# Mutating a nanobody against a Hymenobacter winged helix protein

The target was a conserved virulence factor B-like winged helix domain-containing protein from Hymenobacter, possibly just one domain of it.

Target sequence: MAQPAPGQRVTVYVYLDETTDRIVATAKWDRFLSEEPFPGQAGDEVKLFIAAETDLGYSAIVNGTHQGLLYYNEVFKPLRLGDTPTGYVRQVRPDGKLDISLQKLGYAEALDAAQVILDALRKANGSLPLSDKSEADDIYRRLGMSKKVFKKALGSLYKQGLVQLLPEQTRLVEGK

Starting nanobody: EVQLVESGGGLVQAGGSLRLSCVASGITLKGNILAWYRQPPGNERDWVATIRSGITWYADSVKGRFTVSRDNAKNTLYLQMNSLEPEDTATYYCWDGKYNIWGQGTLVTVSS

Here is the predicted structure of the unmutated complex.
């Protein structure tokens, strides 16, 4: 087992070893979680503990009972080991592990769409001839998304201060 | 036979306190991951609190008001509920996460 580098943050489970009367810390915290089916379902609001970084994302303890994975491409703000954010169950895998999101179910689709809109704005020099009044066919042809998804993503971008909403166009906010 | 039996529910006025007990028979609770869930009338079951090896976890809605604990000698899981609110009205269930065993529940009704 590779040793952590100095200054590296590591999640450990701390317990009293009754054989040796010593306080013991172990990085194998996942052995102290339930192996039984998660008692909840997709959409549930859960409490997360960010326990480790993996190649795919953060490994998290969910409600103190189960392991979940929060993929890096679904994280839009910095997280640190030991953070305890609120999250949501995206799905319960057949193996009993959980896919987790920081956003409610359905909101992650809007965030993916938000990145598509931003990329299109940057490619079009900061302006798209699309608005919340645009026809669904026009939105789909230009961006590959439904009008419902477009309007939800556009609202999110506006609330974040990233775009300006004009009657017949959307513009990237200066410096974005 | 393996059983978890909850008790201590009842009618209480808002601001009041109750202590729920979950007594295990046929298994030993020591070392197990244990949790409380609740099911409000007409709603889905919600997670409330978890305890494992002295480490406790709480749903945001109950943190600071509820305390989960375990007495290994009595083989009993507890939930101390303080500052109760009408929104805490629910059937409360204990769950052993090692064996996936549920109790039958105890009803808590909080009146305004």
């Amino acid at each position: 087992m590779a040793q952590p580098a100095p200054g590296q943050r590591v999640t450990v489970y701390v317990y009293l070893d009754e054989t040796t009367d010593r306080i013991v810390a172990t990085a194998k915290w996942d052995r102290f979680l339930s192996e039984e089916p998660f008692p909840g379902q997709a959409g549930d609001e859960v409490k997360l503990f960010i326990a480790a970084e993996t190649d795919l994302g953060y490994s998290a303890i969910v409600n103190g009972t189960h392991q979940g994975l929060l993929y890096y491409n679904e994280v839009f703000k910095p997280l640190r080991l030991g953070d305890t954010p609120t999250g949501y169950v995206r799905q319960v895998r057949p193996d009993g592990k959980l896919d987790i999101s920081l956003q409610k179910l359905g909101y992650a689709e809007a965030l993916d769409a938000a990145q598509v809109i931003l990329d299109a704005l940057r490619k079009a020099n900061g302006s798209l001839p699309l608005s919340d009044k645009s026809e669904a066919d026009d939105i789909y042809r230009r961006l590959g998304m439904s009008k419902k998804v477009f309007k939800k993503a556009l609202g999110s971008l506006y609330k974040q201060g990233l775009v300006q909403l004009l009657p017949e166009q959307t513009r990237l906010v200066e410096g974005k | 036979e393996v059983q978890l039996v909850e008790s201590g529910g009842g009618l209480v006025q808002a601001g009041g306190s109750l202590r729920l007990s979950c007594v295990a028979s046929g298994i030993t609770l020591k070392g197990n991951i244990l949790a409380w869930y609740r099911q409000p009338p007409g709603n889905e079951r919600d997670w409330v609190a978890t305890i494992r090896s002295g480490i406790t976890w709480y749903a945001d809605s109950v943190k600071g008001r509820f305390t989960v604990s375990r007495d290994n000698a009595k083989n009993t899981l507890y939930l101390q509920m303080n500052s109760l609110e009408p929104e805490d009205t629910a059937t409360y269930y204990c769950w052993d996460g090692k064996y996936n065993i549920w109790g039958q529940g105890t009803l808590v009704t909080v009146s305004s």

Residues are numbered sequentially along each chain, not by an antibody scheme. All structures and effects here were computed, and none was confirmed by experiment.

The site included target loops spanning Leu33 to Gln41 and Asn63 to Gly64, beside strands bearing Lys47, Phe49, Ile61 and Thr65. The nanobody met it with its three CDR loops and part of its framework. Each mutant was built on the template, meaning the best design so far.

## I33A, S53T and Y58N

Ile33 in CDR1 rested against target Leu33, Ser34 and Thr65. In CDR2, Ser53 had no steady contact and Tyr58 grazed target Lys47.

Benchmarked against the template, this mutant ranked far lower for predicted binding. It could not be placed reliably on the target. Alanine may have left a hydrophobic gap, though the mutations were not separated.

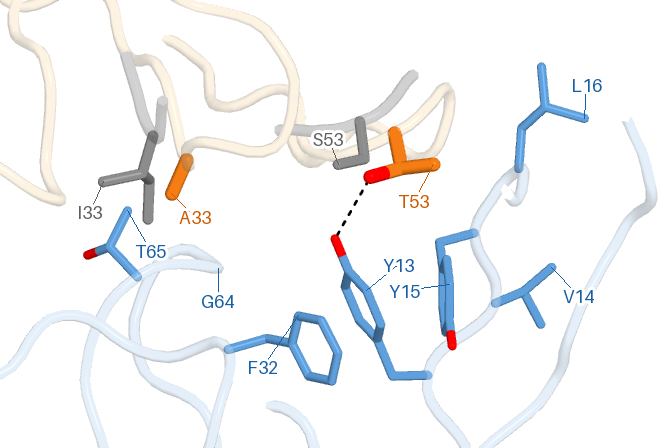
S53T and I33A near target Tyr15, Phe32 and Thr65, with old side chains gray, new ones orange and target residues blue. Here and below, any dashes link polar atoms that lie close in one sampled model; the text goes by what most predictions agree on, which may be fewer bonds.

## K30R, N32D and S53Q

Lys30 in CDR1 brushed target Glu18, while Asn32 and Ser53 made no lasting contact.

Carrying these mutations, the modelled complex appeared more stable, and the mutant became the template. None of the new side chains touched the target steadily, so contacts did not explain the gain.

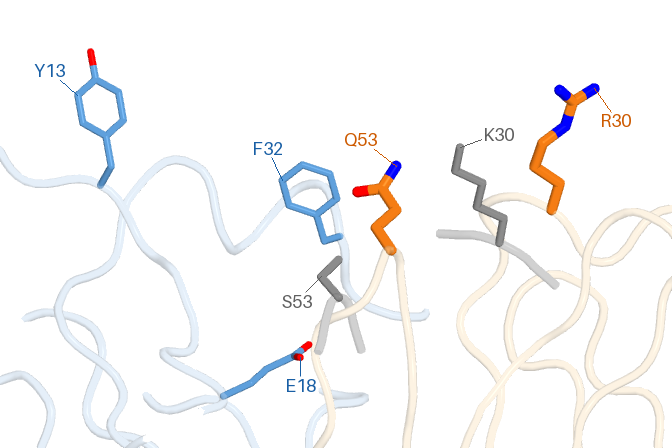
S53Q and K30R near target Tyr13, Glu18 and Phe32.

## Y58E, W95Y and N100R

Tyr58 skimmed target Lys47. In CDR3, Trp95 lay against target Pro39, Thr65 and His66, and Asn100 against Glu36.

The mutant's predicted affinity sank far below the template's, with no dependable binding orientation. Tyrosine may have covered less of that patch than the broad tryptophan ring, but any of the mutations could have been responsible.

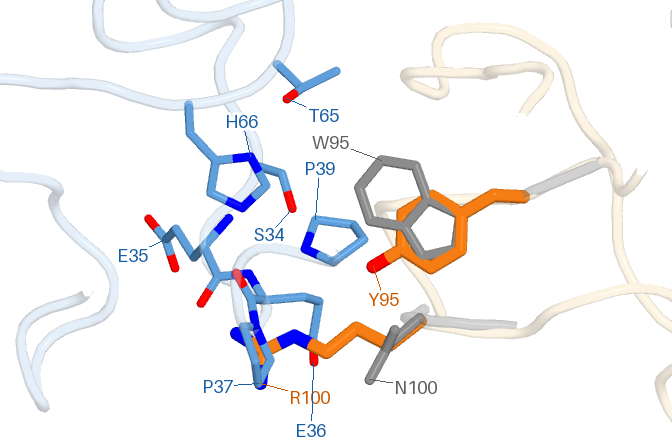
W95Y and N100R near target Glu36, Pro39, Thr65 and His66.

## G97L

Gly97 in CDR3 hydrogen-bonded through its backbone to target Ser34.

Against the template, G97L ranked far lower for predicted binding, and its placement was uncertain. Glycine permits close approach and unusual backbone angles, and leucine probably compromised one or both.

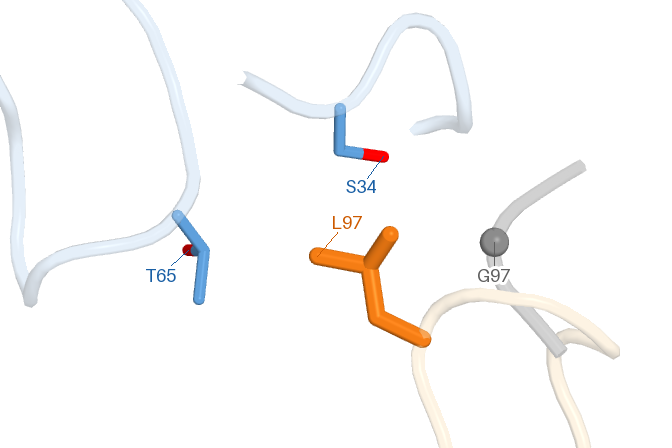
G97L beside target Ser34 and Thr65.

## T56V

Thr56 in CDR2 had no steady target contact.

With T56V, the modelled complex appeared less stable than the template's. Valine made no lasting contact either, leaving the loss unexplained at the interface. The missing hydroxyl might have supported the nanobody's own structure.

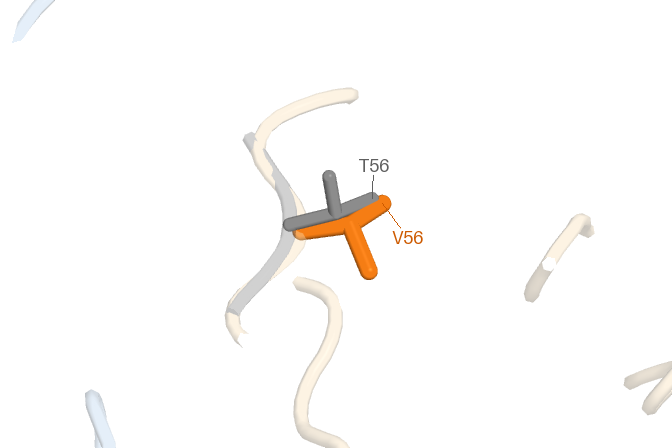
T56V, with no target residue close enough to draw.

## I33S, T50K and K98R

Ile33 touched target Leu33, Ser34 and Thr65. Thr50 in CDR2 hydrogen-bonded to the backbone of target Asn63 and nestled against Gly64 and Thr65. Lys98 in CDR3 grazed target Glu36.

The mutant's expected affinity fell far below the template's, and no convincing complex emerged. Serine offers little hydrophobic surface, and a long, charged lysine may not have fitted Thr50's space.

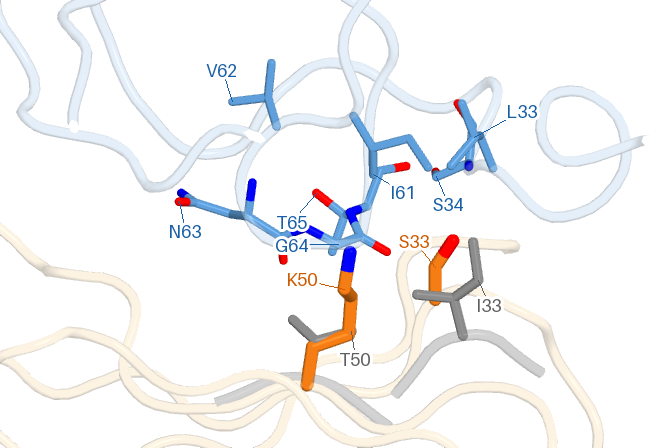
I33S and T50K near target Leu33, Ser34, Asn63 and Thr65.

## I33V, G54A and Y99A

Ile33 again supplied its packing. Gly54 in CDR2 had no steady contact, and Tyr99 in CDR3 lightly touched target Glu36.

Benchmarked against the template, the mutant ranked lower for predicted binding. Val33 kept target Leu33 and Thr65 but lost Ser34, and neither alanine made a steady contact. Valine's shorter reach may have contributed.

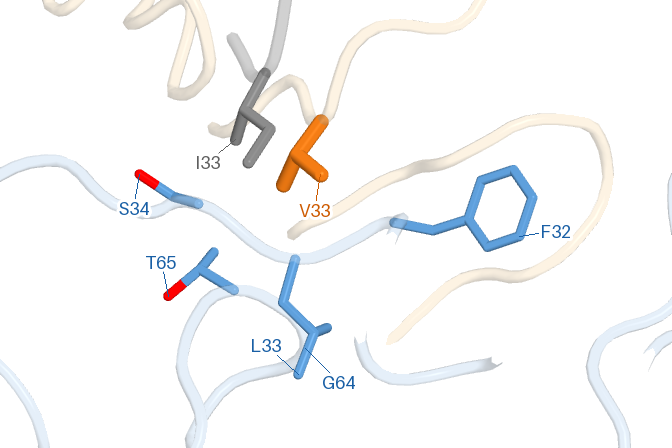
I33V beside target Leu33, Ser34 and Thr65.

## I33W

This mutation alone replaced the isoleucine lying against target Leu33, Ser34 and Thr65.

Carrying I33W, the modelled complex appeared far less stable and had no trustworthy arrangement. Tryptophan is hydrophobic but much bulkier, suggesting that this position required the right size as well.

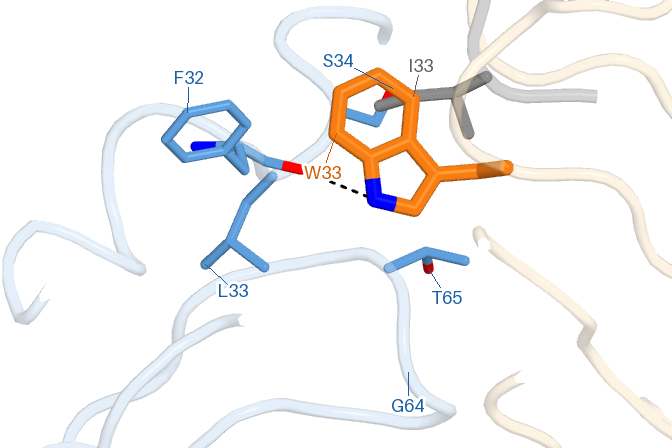
I33W near target Phe32, Leu33, Ser34 and Thr65.

## G97T

Threonine replaced the glycine whose backbone bonded to target Ser34.

Predicted affinity dropped far below the template's, again without a reliable placement. A smaller, polar side chain fared like leucine, pointing to a need for glycine's compactness or flexibility.

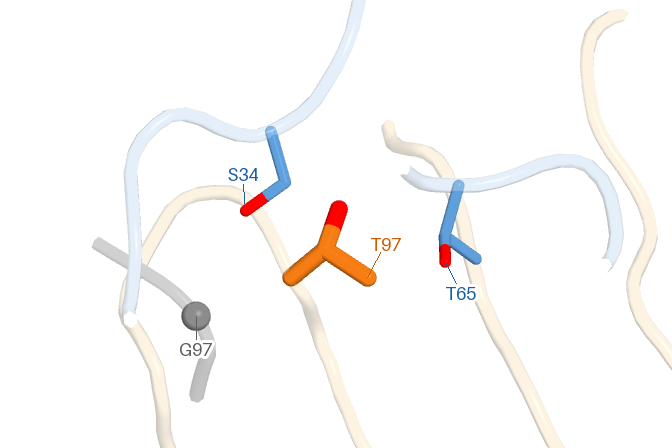
G97T beside target Ser34 and Thr65.

## G54N

Gly54 made no persistent contact with the target.

G54N ranked about equally with the template for predicted binding and was not carried forward. Asn54 also stayed clear of the target, which probably explained the tolerance.

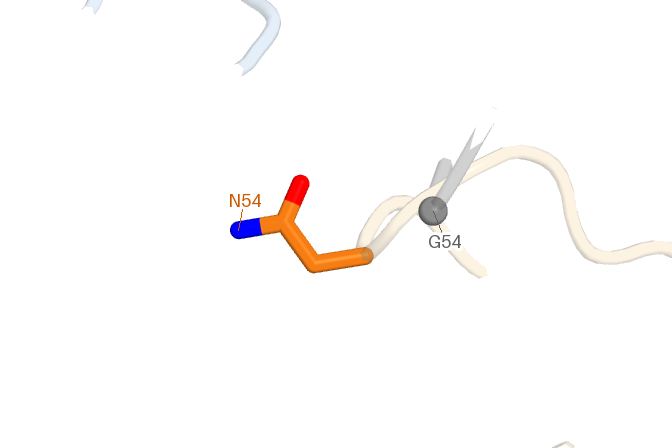
G54N, with no target residue within drawing range.

## I33D, G97D and Y99Q

Ile33 and Gly97 both engaged target Ser34, with Ile33 also reaching Leu33 and Thr65. Tyr99 brushed target Glu36.

With these mutations, the modelled complex appeared far less stable, and its geometry was unresolved. Burying charge at position 33 and giving position 97 a side chain were both plausible causes.

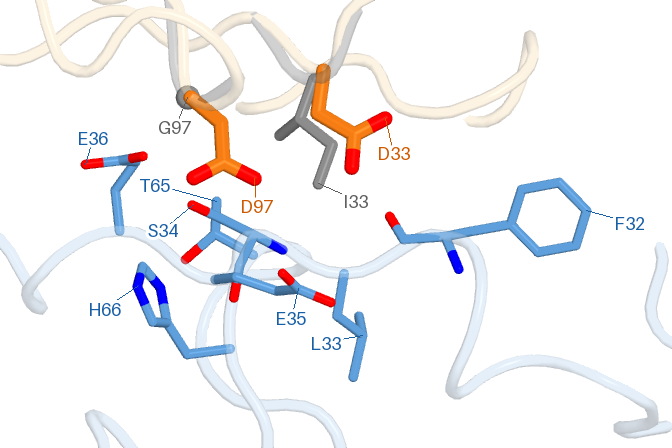
I33D and G97D near target Leu33, Ser34, Glu36 and Thr65.

## N100G

Asn100 leaned on target Glu36.

The mutant's predicted affinity rose above the template's, and it became the new template. Gly100 only grazed Glu36, so added contact there was not the reason. Glycine may have let CDR3 settle more comfortably.

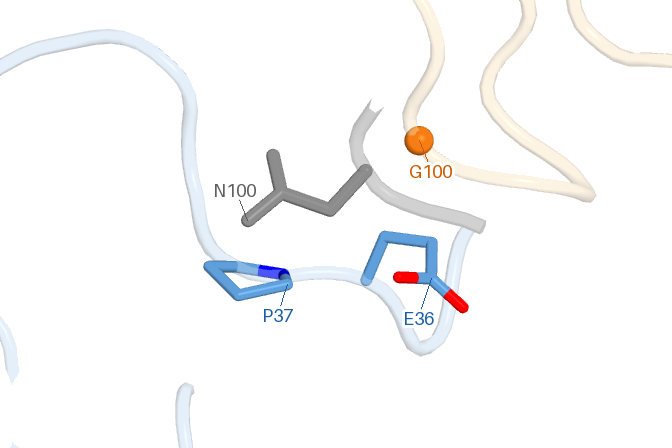
N100G near target Glu36 and Pro37.

## T50Y, G97D and G100L

Thr50 bonded to the backbone of target Asn63 and touched Gly64 and Thr65. Gly97 bonded to target Ser34, and Gly100 skimmed Glu36.

Against the template, the mutant ranked far lower for predicted binding and found no credible placement. Losing Gly97 might have sufficed, given the earlier single mutants, so little could be concluded about Tyr50 or Leu100.

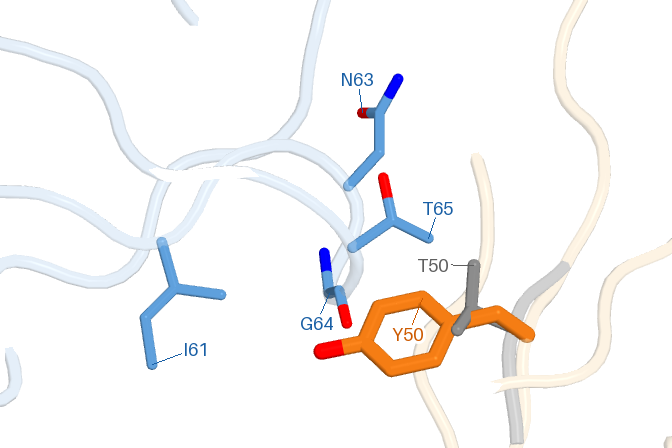
T50Y near target Ile61, Asn63, Gly64 and Thr65.

## R30W, I55V and G100A

In the current template's model, Arg30 formed a salt bridge with target Glu18. Ile55 in CDR2 rested on target Tyr13, and Gly100 brushed Glu36.

Carrying these mutations, the modelled complex appeared far less stable. Ala100 pressed against Glu36, but Trp30 and Val55 had no steady contacts, and nanobody Arg52 lost its hydrogen bond to Tyr13. A looser hold on Tyr13 and Glu18 together may have been the cost.

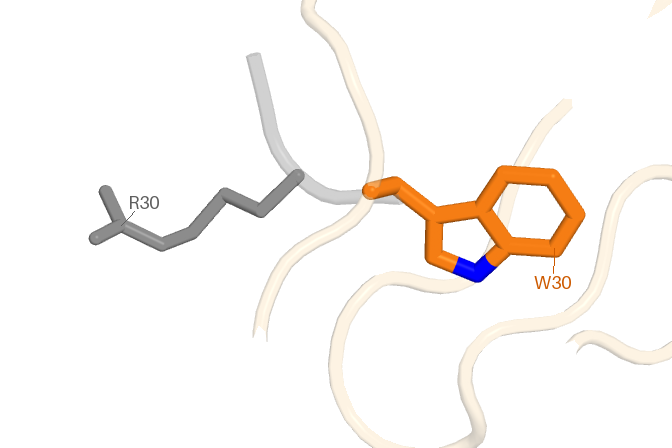
R30W, with no target residue near enough to show.

## R30K, Q53S and W57F

Arg30 paired with target Glu18, and Gln53 lay on Tyr15. Trp57 in CDR2 spread across target Lys47, Phe49, Ile61, Asn63 and Gly64.

Expected affinity sank below the template's. Lys30 and Ser53 gained hydrogen bonds to the backbone of target Glu18 and Leu16, respectively. New bonds also formed elsewhere, although nanobody Arg52 lost its bond to target Tyr13. Phe57 kept only Gly64, so the smaller ring may have outweighed the gains, though two previously adopted mutations were reversed alongside it.

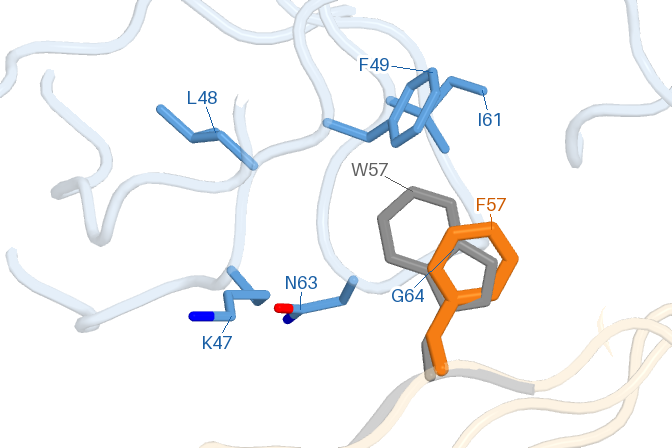
W57F near target Lys47, Phe49, Ile61 and Gly64.

## R52M

Arg52 in CDR2 lay against target Tyr13 and Phe32, hydrogen-bonding to Tyr13 and to the Phe32 backbone.

Benchmarked against the template, R52M ranked higher for predicted binding and was kept. Met52 retained both packing contacts without the hydrogen bonds. Nanobody Ile33 now reached target Phe32, and framework Glu44 reached target Ala136 and Ser146, while Arg30 lost its salt bridge. A flexible, uncharged side chain probably suited the aromatic patch better, since burying arginine's charge is costly.

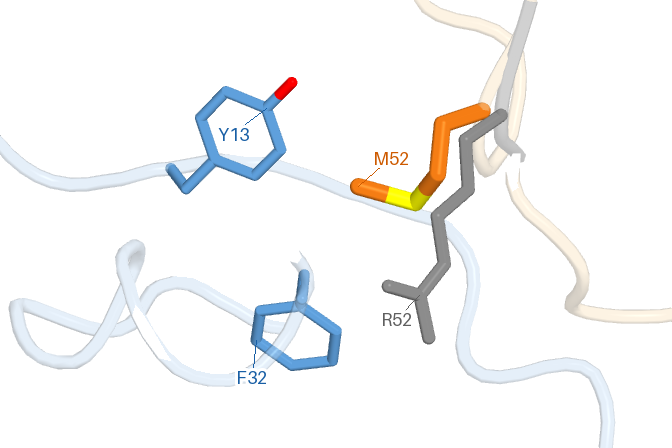
R52M beside target Tyr13 and Phe32.

## The resulting design

The best design carried K30R, N32D, R52M, S53Q and N100G. It ranked far above the start for predicted binding, with a confidently modelled interface.

Final nanobody: EVQLVESGGGLVQAGGSLRLSCVASGITLRGDILAWYRQPPGNERDWVATIMQGITWYADSVKGRFTVSRDNAKNTLYLQMNSLEPEDTATYYCWDGKYGIWGQGTLVTVSS

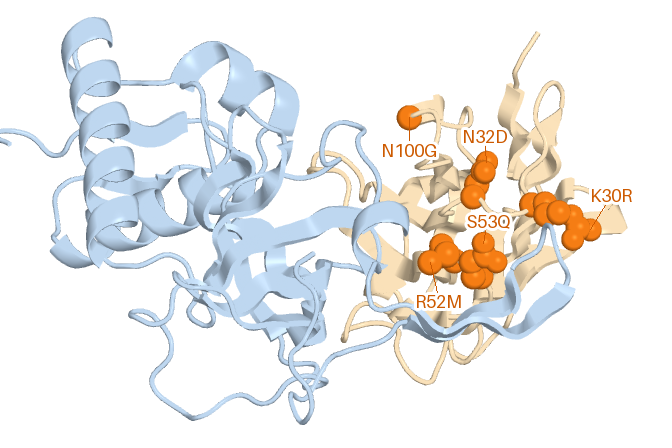
The final complex, with the target pale blue, the nanobody pale orange and side chains that differ from the start as orange spheres.

## What this target wants from a binder

The predictions favored glycine at nanobody position 97, with its backbone bonded to target Ser34, and a medium-sized hydrophobic residue, isoleucine, at 33. They preferred methionine to arginine at 52, against target Tyr13 and Phe32, glycine to asparagine at 100, and threonine to valine at 56.

Nanobody Trp57 and Trp95 provided broad packing, and Thr50 a compact hydrogen bond to the target backbone, although these were only mutated in combinations. Arg30, Asp32 and Gln53 were favored as a group. The unmutated framework also contributed, with Tyr37 and Trp102 on target Pro39 and salt bridges from Asp46, Asp60 and Arg70 to target Lys148, Lys47 and Glu18, respectively.

The predictions argued most clearly against leucine or threonine at 97 and tryptophan at 33, and more tentatively against small or charged residues at 33, bulk at 50 and smaller rings at 57 and 95.